# Minibinder variants against a bacterial DUF5615 domain-containing protein

Target, a bacterial DUF5615 domain-containing protein: MKLLFDQNLSRKLVIRLADVLPGSSHVQLHGLTEADDSEIWEFAKAQNFCIVTQDADFAERSRLYGAPPKVIWLRCGNAPTTTVERILRAGVEIIQQFIDSTLLDCLELY

Starting minibinder, 92 residues: SAEEERARLQIRAILAFRRESLKKLRALRRKAAAGEPDEAERDVERFRRTFLKAFEAVKRRGTEPVRRLAARLIGEFNADVDEVLRFVRSLQ

A model of the two together, with the target as the first chain:
Amino acid sequence: MKLLFDQNLSRKLVIRLADVLPGSSHVQLHGLTEADDSEIWEFAKAQNFCIVTQDADFAERSRLYGAPPKVIWLRCGNAPTTTVERILRAGVEIIQQFIDSTLLDCLELY
Amino acid sequence: SAEEERARLQIRAILAFRRESLKKLRALRRKAAAGEPDEAERDVERFRRTFLKAFEAVKRRGTEPVRRLAARLIGEFNADVDEVLRFVRSLQ
């Protein structure tokens, strides 16, 4: 199960969640820090990542184009990285089922 | 407590998954109404299995409040699916 954290989320999430979400990455680790949403979208699609974002633009792309890639949209505001980590860690079972589903494109976590 | 916080976050994830699942179920109902009832029926049955798999996993591993919620939502989702299937089959 591979998550790709966008530029607005901390790279520390990769390390802090490695025990439950191995193989996840961050756009900074792929030279995409300054990439536009279209570039990140195509990268995630090609590399079989699920995009994790706080940005509504990826959720809107998901509504228009569908998966792949799948999108997890965090609607938690300017939450600290520790809060984002707790949300994702607590939801790992649901996230895995979402990733494995054939019919779901976007998961909105509040 | 940390245990209570974990349960609250799990409940939010469960409810998020349910919201997206209900949106998809409504879309499949619309697909049948738009002239594709046979394909919609197959998709609804596959989607039921996806939902049940997710919530059975939660039921096995969750604390008591989380397990009770998952069991209730399985029942409610199955009822929603049965209603959609009755509608879809009426178009066949």

The site comprises a helical face of the target (R86 to F98), the loop that follows (S101 to D105), and a short strand (C106 to L109) leading to the terminal Y110. Binder helix 1 initially reaches all three parts, while helix 2 meets the helical face and the loop. All structures and binding outcomes here come from computation, not measurement.

Each design edits the parent, meaning the best design so far. Edited positions belong to the binder, and the residues they contact belong to the target.

## 1. R12G and A16G

Both edits remove side chains from helix 1, where R12 grazes target Y110 and A16 lightly touches L107, E108 and L109. According to the prediction, the pair makes the binder better at holding the target, and both edits are carried forward.

The glycines keep only faint strand contacts, but binder E20 gains hydrogen bonds to the backbone of target D105 and C106, and binder K24 meets D105. Less bulk may let the helix settle closer, although neither edit is tested alone.

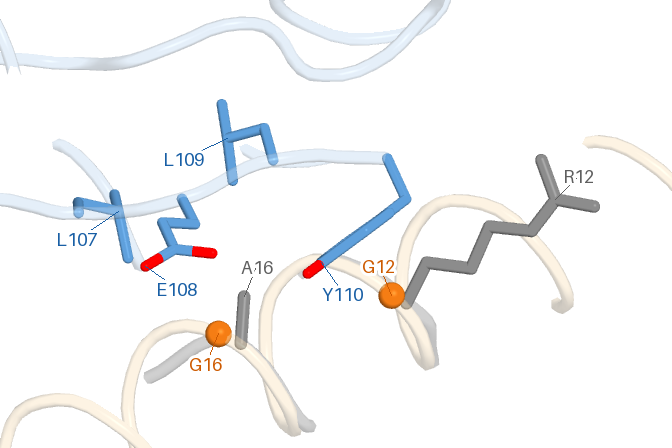
R12G and A16G near target L107 to Y110, with old side chains in gray, new ones in orange and target residues in blue. These views use one predicted model apiece and draw its polar contacts as dashes; some don't hold up in repeat predictions, and the text doesn't count them.

## 2. G12R and K24V

In helix 1, G12 skims target E108, while K24 rests against L103, L104 and D105 and forms a salt bridge with D105. Versus the parent, this design is predicted to bind far worse.

The restored R12 lies against Y110, and V24 keeps the leucines but loses D105. Renewed bulk beside the strand, the lost charge pair, or both could be responsible.

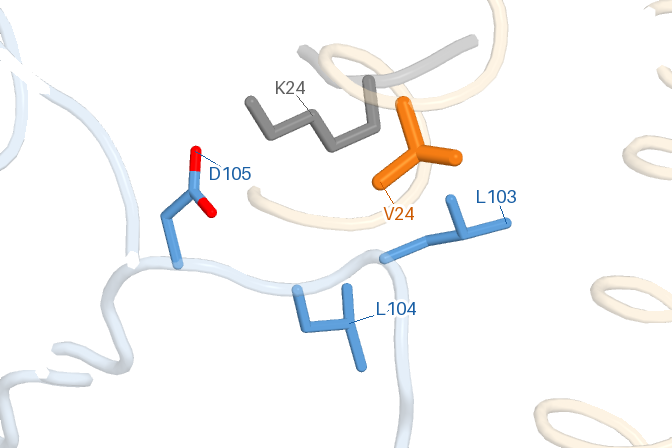
K24V with target L103, L104 and D105.

## 3. G16F and A54S

G16 in helix 1 lightly touches target L107 and E108, and A54 in helix 2 sits against Q97. The computed outcome is a large destabilization of the complex.

The binder cannot be placed reliably, so its new contacts are unknown. A phenyl ring plausibly has no room against the strand, though the serine may also contribute.

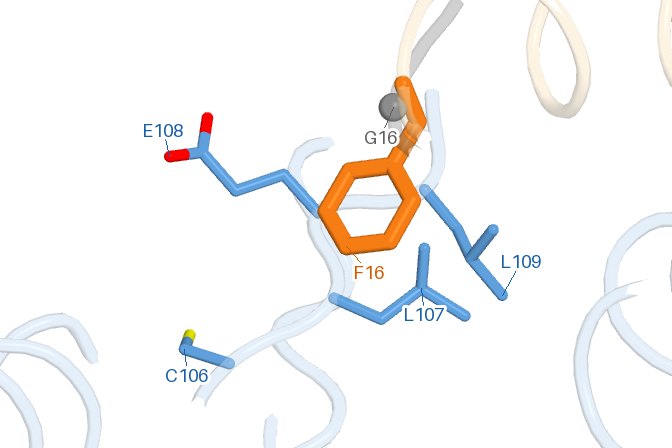
G16F, laid onto the parent's pose, with target C106 to L109.

## 4. L9R and E20A

In helix 1, L9 lies against target R86, I87 and A90. E20 contacts L104 and C106 and hydrogen-bonds to the backbone of D105 and C106. The prediction is that these edits make the binder worse at holding the target.

R9 gives up R86 and bonds to the Y110 backbone. A20 has no side-chain hydrogen bonds to offer, and binder K24 loses its salt bridge with D105. A looser hold on the loop is a likely cost, but it cannot be separated from the effect of R9.

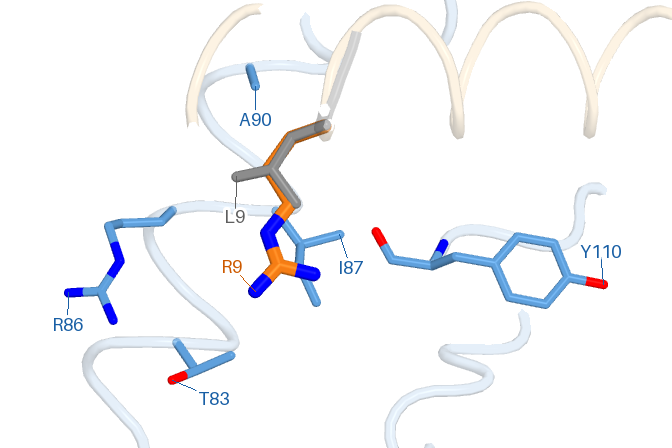
L9R with target R86, I87, A90 and Y110.

## 5. F17Q and R46H

F17 in helix 1 nestles among target I94, Q97, F98 and L104, whereas R46 in helix 2 only brushes T102. Compared with the parent, the variant is expected to bind far worse.

The binder shifts, Q17 bonds to the Y110 backbone, and H46 has no consistent partner. Binder L9, Q10 and I14 lose target R86, A90 and I94, respectively. Replacing the ring with a polar amide probably removes a hydrophobic anchor, although this pair does not isolate it.

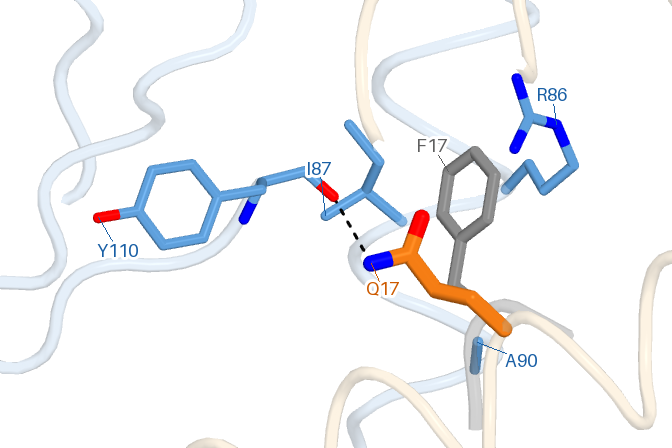
F17Q, with the parent laid onto the new pose, near target R86, I87, A90 and Y110.

## 6. R19E

R19 in helix 1 forms a salt bridge with target E108 and both touches and hydrogen-bonds to Y110. In the model, reversing its charge leaves the complex about as stable, and the parent is retained.

E19 makes no persistent target contact. The arginine's interactions appear dispensable, perhaps because water can satisfy these polar groups about as well.

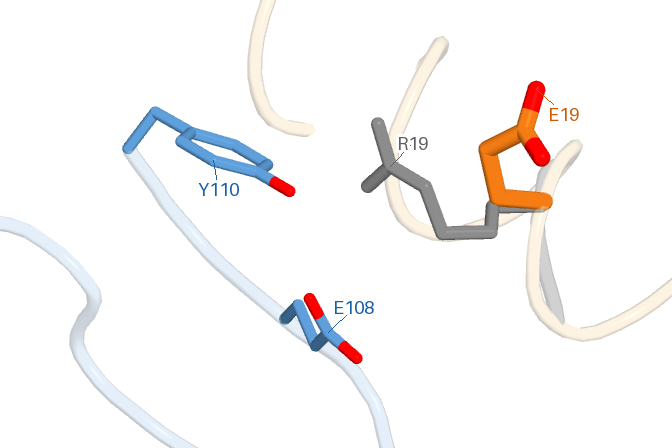
R19E with target E108 and Y110.

## 7. F47L

F47 in helix 2 presses against L103 and L104 of the target loop. According to the prediction, F47L improves the binder's hold on the target, and it joins the parent.

L47 touches both leucines only lightly, while binder D43 and R46 now reach L103. Binder K24 loses its salt bridge with D105, so that pairing seems inessential. The smaller hydrophobic side chain may let helix 2 fit more closely around the loop.

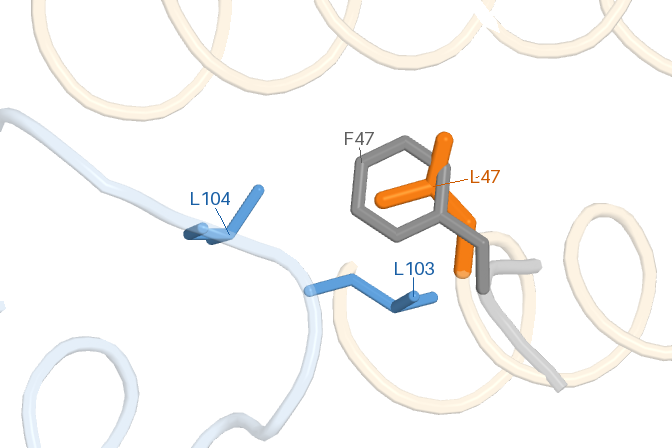
F47L with target L103 and L104.

## 8. E20D

E20 in helix 1 contacts target L104 and C106 and bonds to the backbone of D105 and C106, despite the nearby negative charge of D105. Versus the parent, E20D is predicted to bind worse.

D20 still touches C106 but bonds to the L107 backbone instead, close to the acidic E108. Binder R19 also comes near the like-charged target R75. Aspartate keeps the charge but is one methylene shorter, which suggests that reach matters here.

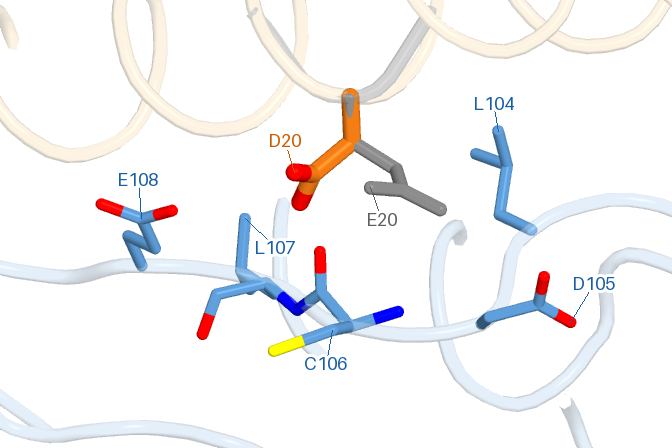
E20D with target L104 to E108.

## 9. Q10Y and I14E

Both helix 1 positions face the target helix, with Q10 against A90 and I14 against I94. The modelled outcome of the pair is a less stable complex.

Y10 finds no lasting contact, and E14 stays on I94. Binder V58 loses I94, while binder L47 settles against L103. A carboxylate is probably a poor neighbor for the nonpolar I94, though the tyrosine may share the cost.

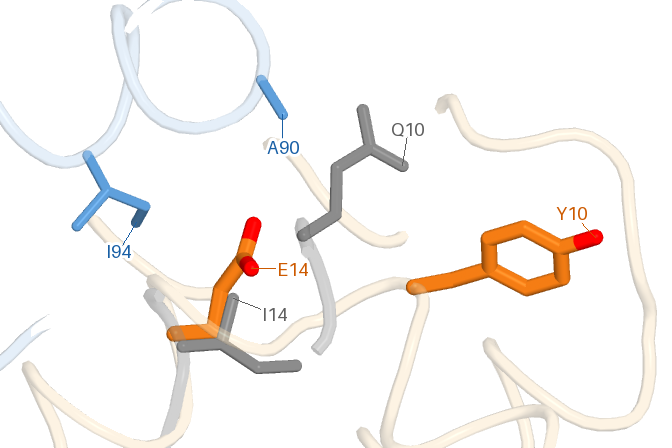
Q10Y and I14E with target A90 and I94.

## 10. K53L

K53 in helix 2 lies against target Q97. By the prediction, K53L makes the binder about as good at holding the target as before, and the parent stays.

L53 only grazes Q97. Neither the positive charge nor the closer contact appears to contribute much.

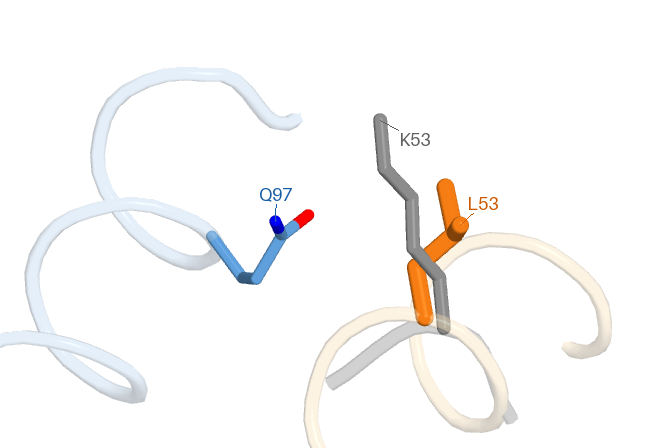
K53L with target Q97.

## 11. A13W and F17T

These edits move the aromatic bulk one turn along helix 1. In the parent, A13 contacts target I94, and F17 contacts I94, Q97, F98 and L104. Predicted binding is far worse than the parent's.

W13 takes over the former partners of F17 and hydrogen-bonds to Q97, while T17 just brushes L103 and L104. The binder moves, and its L9, Q10 and I14 lose target R86, A90 and I94. New contacts elsewhere do not compensate, suggesting that a ring at position 13 cannot stand in for one at 17.

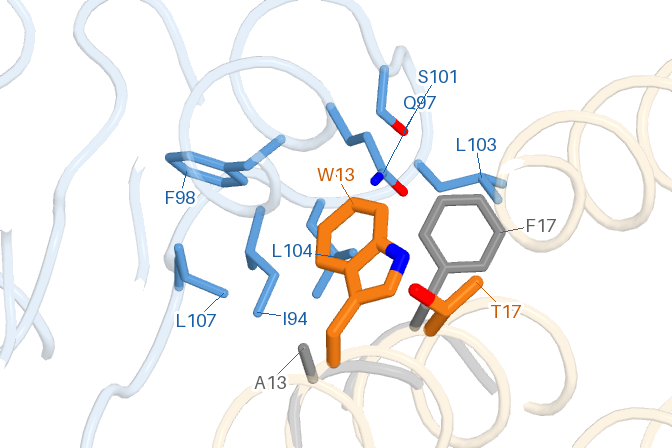
A13W and F17T, with the parent laid onto the new pose, near target I94, Q97, F98, L103 and L104.

## 12. E20N

A shorter, neutral amide replaces E20, the helix 1 residue that touches target L104 and bonds to the backbone of D105 and C106. The computed outcome of E20N is a destabilized complex.

N20 bonds to the backbone of C106 and E108 but loses L104 and D105. Binder K23 gains a salt bridge with E108, and binder F17 and K24 reach L107 and L104, respectively. Glutamate's reach into the loop seems to outweigh both these gains and the relief of charge repulsion.

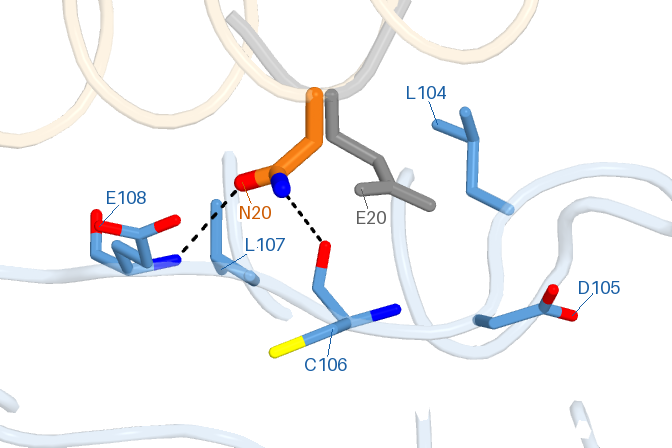
E20N with target L104 to E108.

## 13. I14R and E20S

In helix 1, I14 rests on target I94, and E20 spans L104 to C106 with its backbone hydrogen bonds. Relative to the parent, this design is expected to bind worse.

R14 keeps I94 and adds a salt bridge with E93, whereas S20 retains only the bond to C106. Binder K23 pairs with E108, and binder V58 loses I94. The short serine fits the pattern at position 20, though the arginine's own effect is unresolved.

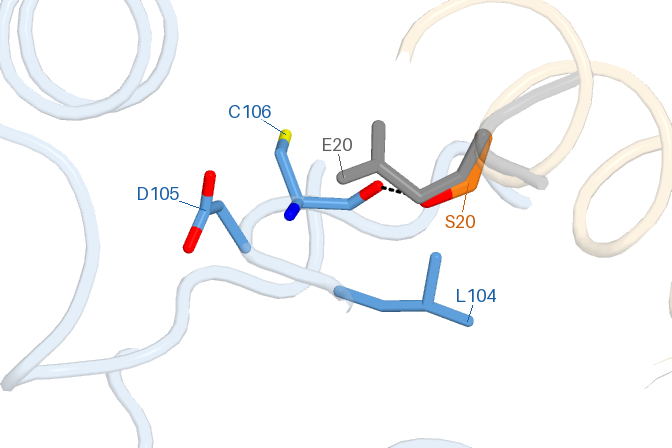
E20S with target L104, D105 and C106.

## 14. F55M and V66A

F55 in helix 2 has only glancing contact with target I94, and V66 in helix 3 has no regular target partner. According to the prediction, the pair makes the binder better at holding the target, and both edits are kept.

M55 still only skims I94 and A66 remains off the interface, but binder F17 gains L107. The edited residues' contacts do not explain the result; a small repacking within the binder is one possibility.

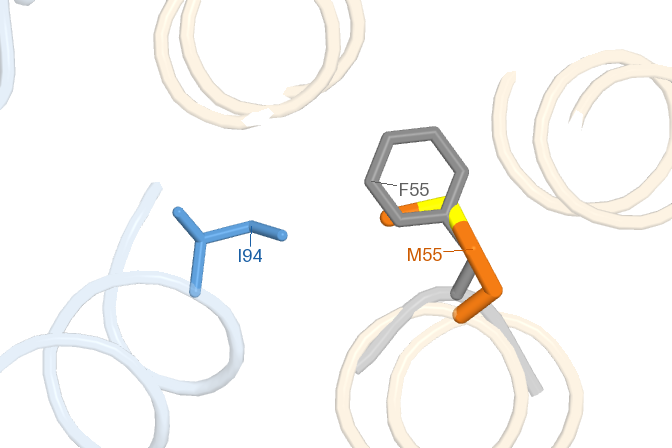
F55M with target I94.

## 15. G16A and D43G

G16 in helix 1 brushes target L107 and E108, and D43 in helix 2 lies against L103. Versus the parent, the variant is predicted to bind about equally well and is not adopted.

A16 sits more firmly on L107, while G43 keeps only faint contact with L103. A methyl group seems to fit at position 16, although opposing effects of the two edits could cancel.

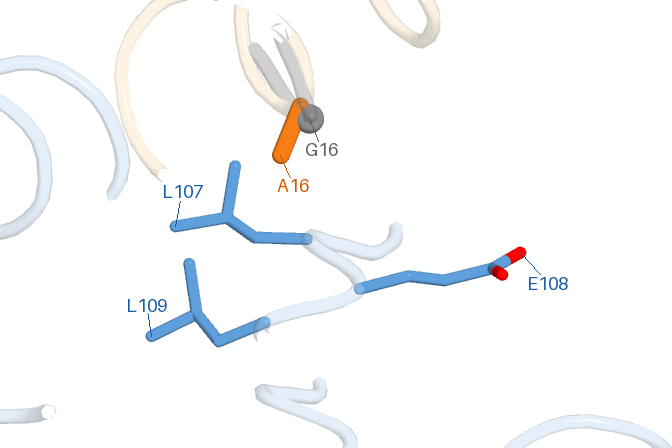
G16A with target L107, E108 and L109.

## 16. L9F and R46E

L9 in helix 1 contacts target R86, I87 and A90, and R46 in helix 2 contacts L103. The modelled stability of the complex is essentially unchanged, so the parent stands.

Both new residues keep the same partners, and binder Q10 gains a hydrogen bond to the A90 backbone. Position 9 apparently accepts a larger hydrophobic group, and contact with the nonpolar L103 need not depend on charge.

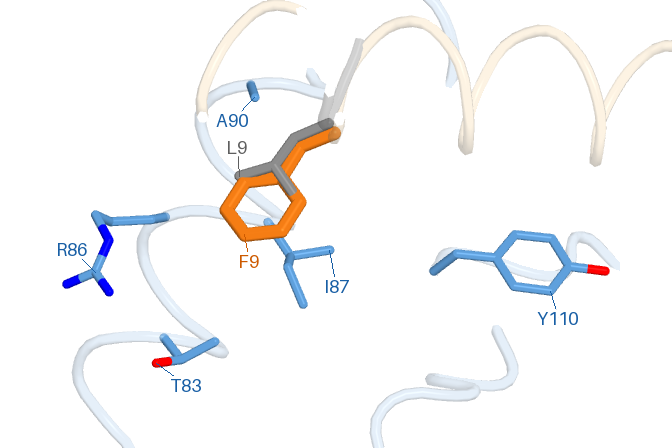
L9F with target R86, I87, A90 and Y110.

## 17. F17S

F17 in helix 1 now contacts target I94, Q97, F98, L104 and L107, linking helix, loop and strand. In the prediction, F17S makes the binder far worse at holding the target.

S17 reaches only I94, which binder I14 no longer contacts. New contacts from binder R19 to E108 and binder A57 to E93 do not make up the loss. This single edit supports the inference that the ring anchors a largely hydrophobic patch that a small polar group cannot fill.

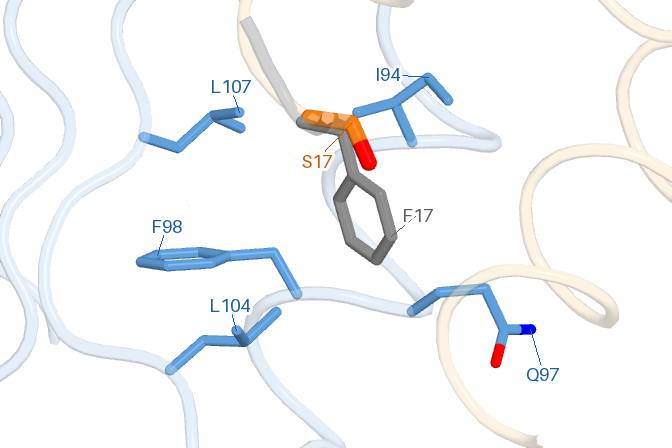
F17S with target I94, Q97, F98, L104 and L107.

## 18. Q10W

Q10 in helix 1 rests against target A90. Compared with the parent, Q10W is expected to bind about equally well, and it is not carried forward.

W10 covers A90 and E93, and binder A57 also meets E93, but binder I14 loses I94. There seems to be room for a large ring, with gains and losses roughly balancing.

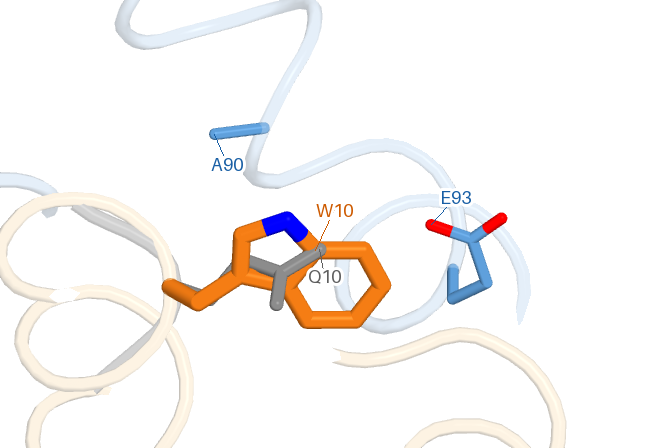
Q10W with target A90 and E93.

## 19. Q10F and A13N

On successive turns of helix 1, Q10 touches target A90 and A13 touches I94. The computed outcome of these edits is a less stable complex.

F10 keeps A90, while N13 leaves I94, bonds to the I87 backbone and contacts L109. Binder I14 loses I94 and binder A57 gains E93, as they do with Q10W. Since that aromatic edit is tolerated, the larger, polar N13 is the likelier cause, though it is not tested alone.

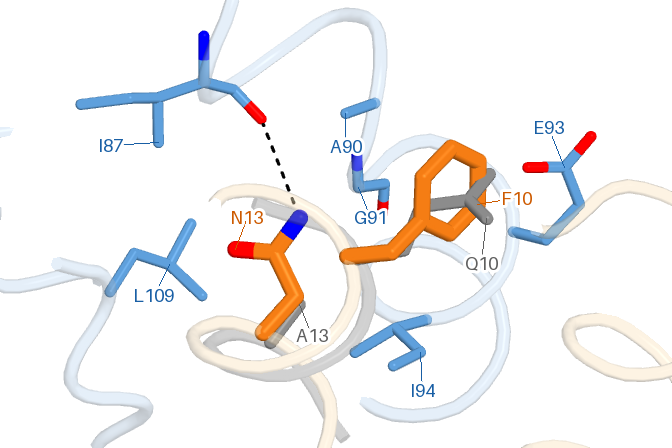
Q10F and A13N with target I87, A90, E93, I94 and L109.

## The best design and what the predictions favor

Design 14 ranks highest, with far better predicted binding than the start. It carries R12G, A16G, F47L, F55M and V66A.

Its sequence: SAEEERARLQIGAILGFRRESLKKLRALRRKAAAGEPDEAERDVERLRRTFLKAMEAVKRRGTEPARRLAARLIGEFNADVDEVLRFVRSLQ

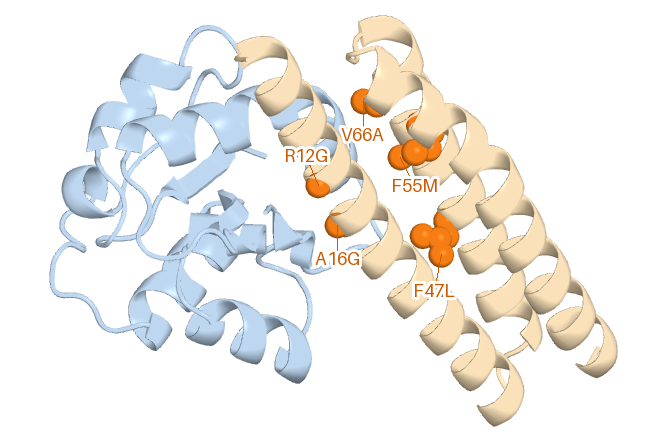
The whole final complex, with the target in pale blue, the binder in pale orange and side chains that differ from the start as orange spheres.

The predictions favor an interface carried by two helix 1 residues. Position 17 calls for a large hydrophobic side chain, here phenylalanine, against target I94, Q97, F98, L104 and L107. Position 20 calls for glutamate, which reaches the backbone of target D105 and C106. Every design that replaces either residue ranks lower, and far lower for F17.

Around them, the favored binder has small residues at 12 and 16 beside the target strand, nonpolar A13 and I14 against target I94, and a hydrophobic residue at 9, although this evidence comes from paired edits. Leucine is preferred to phenylalanine at 47, and M55 with A66 helps as a pair despite little direct contact. Positions 10, 19 and 53 each tolerate a substantial change.

The predictions argue against polar replacements at 17, shorter side chains at 20 and, less certainly, bulk at 12, 13 or 16 or an acid at 14. They favor preserving the fit of F17 and E20 over adding salt bridges at the edge of the site.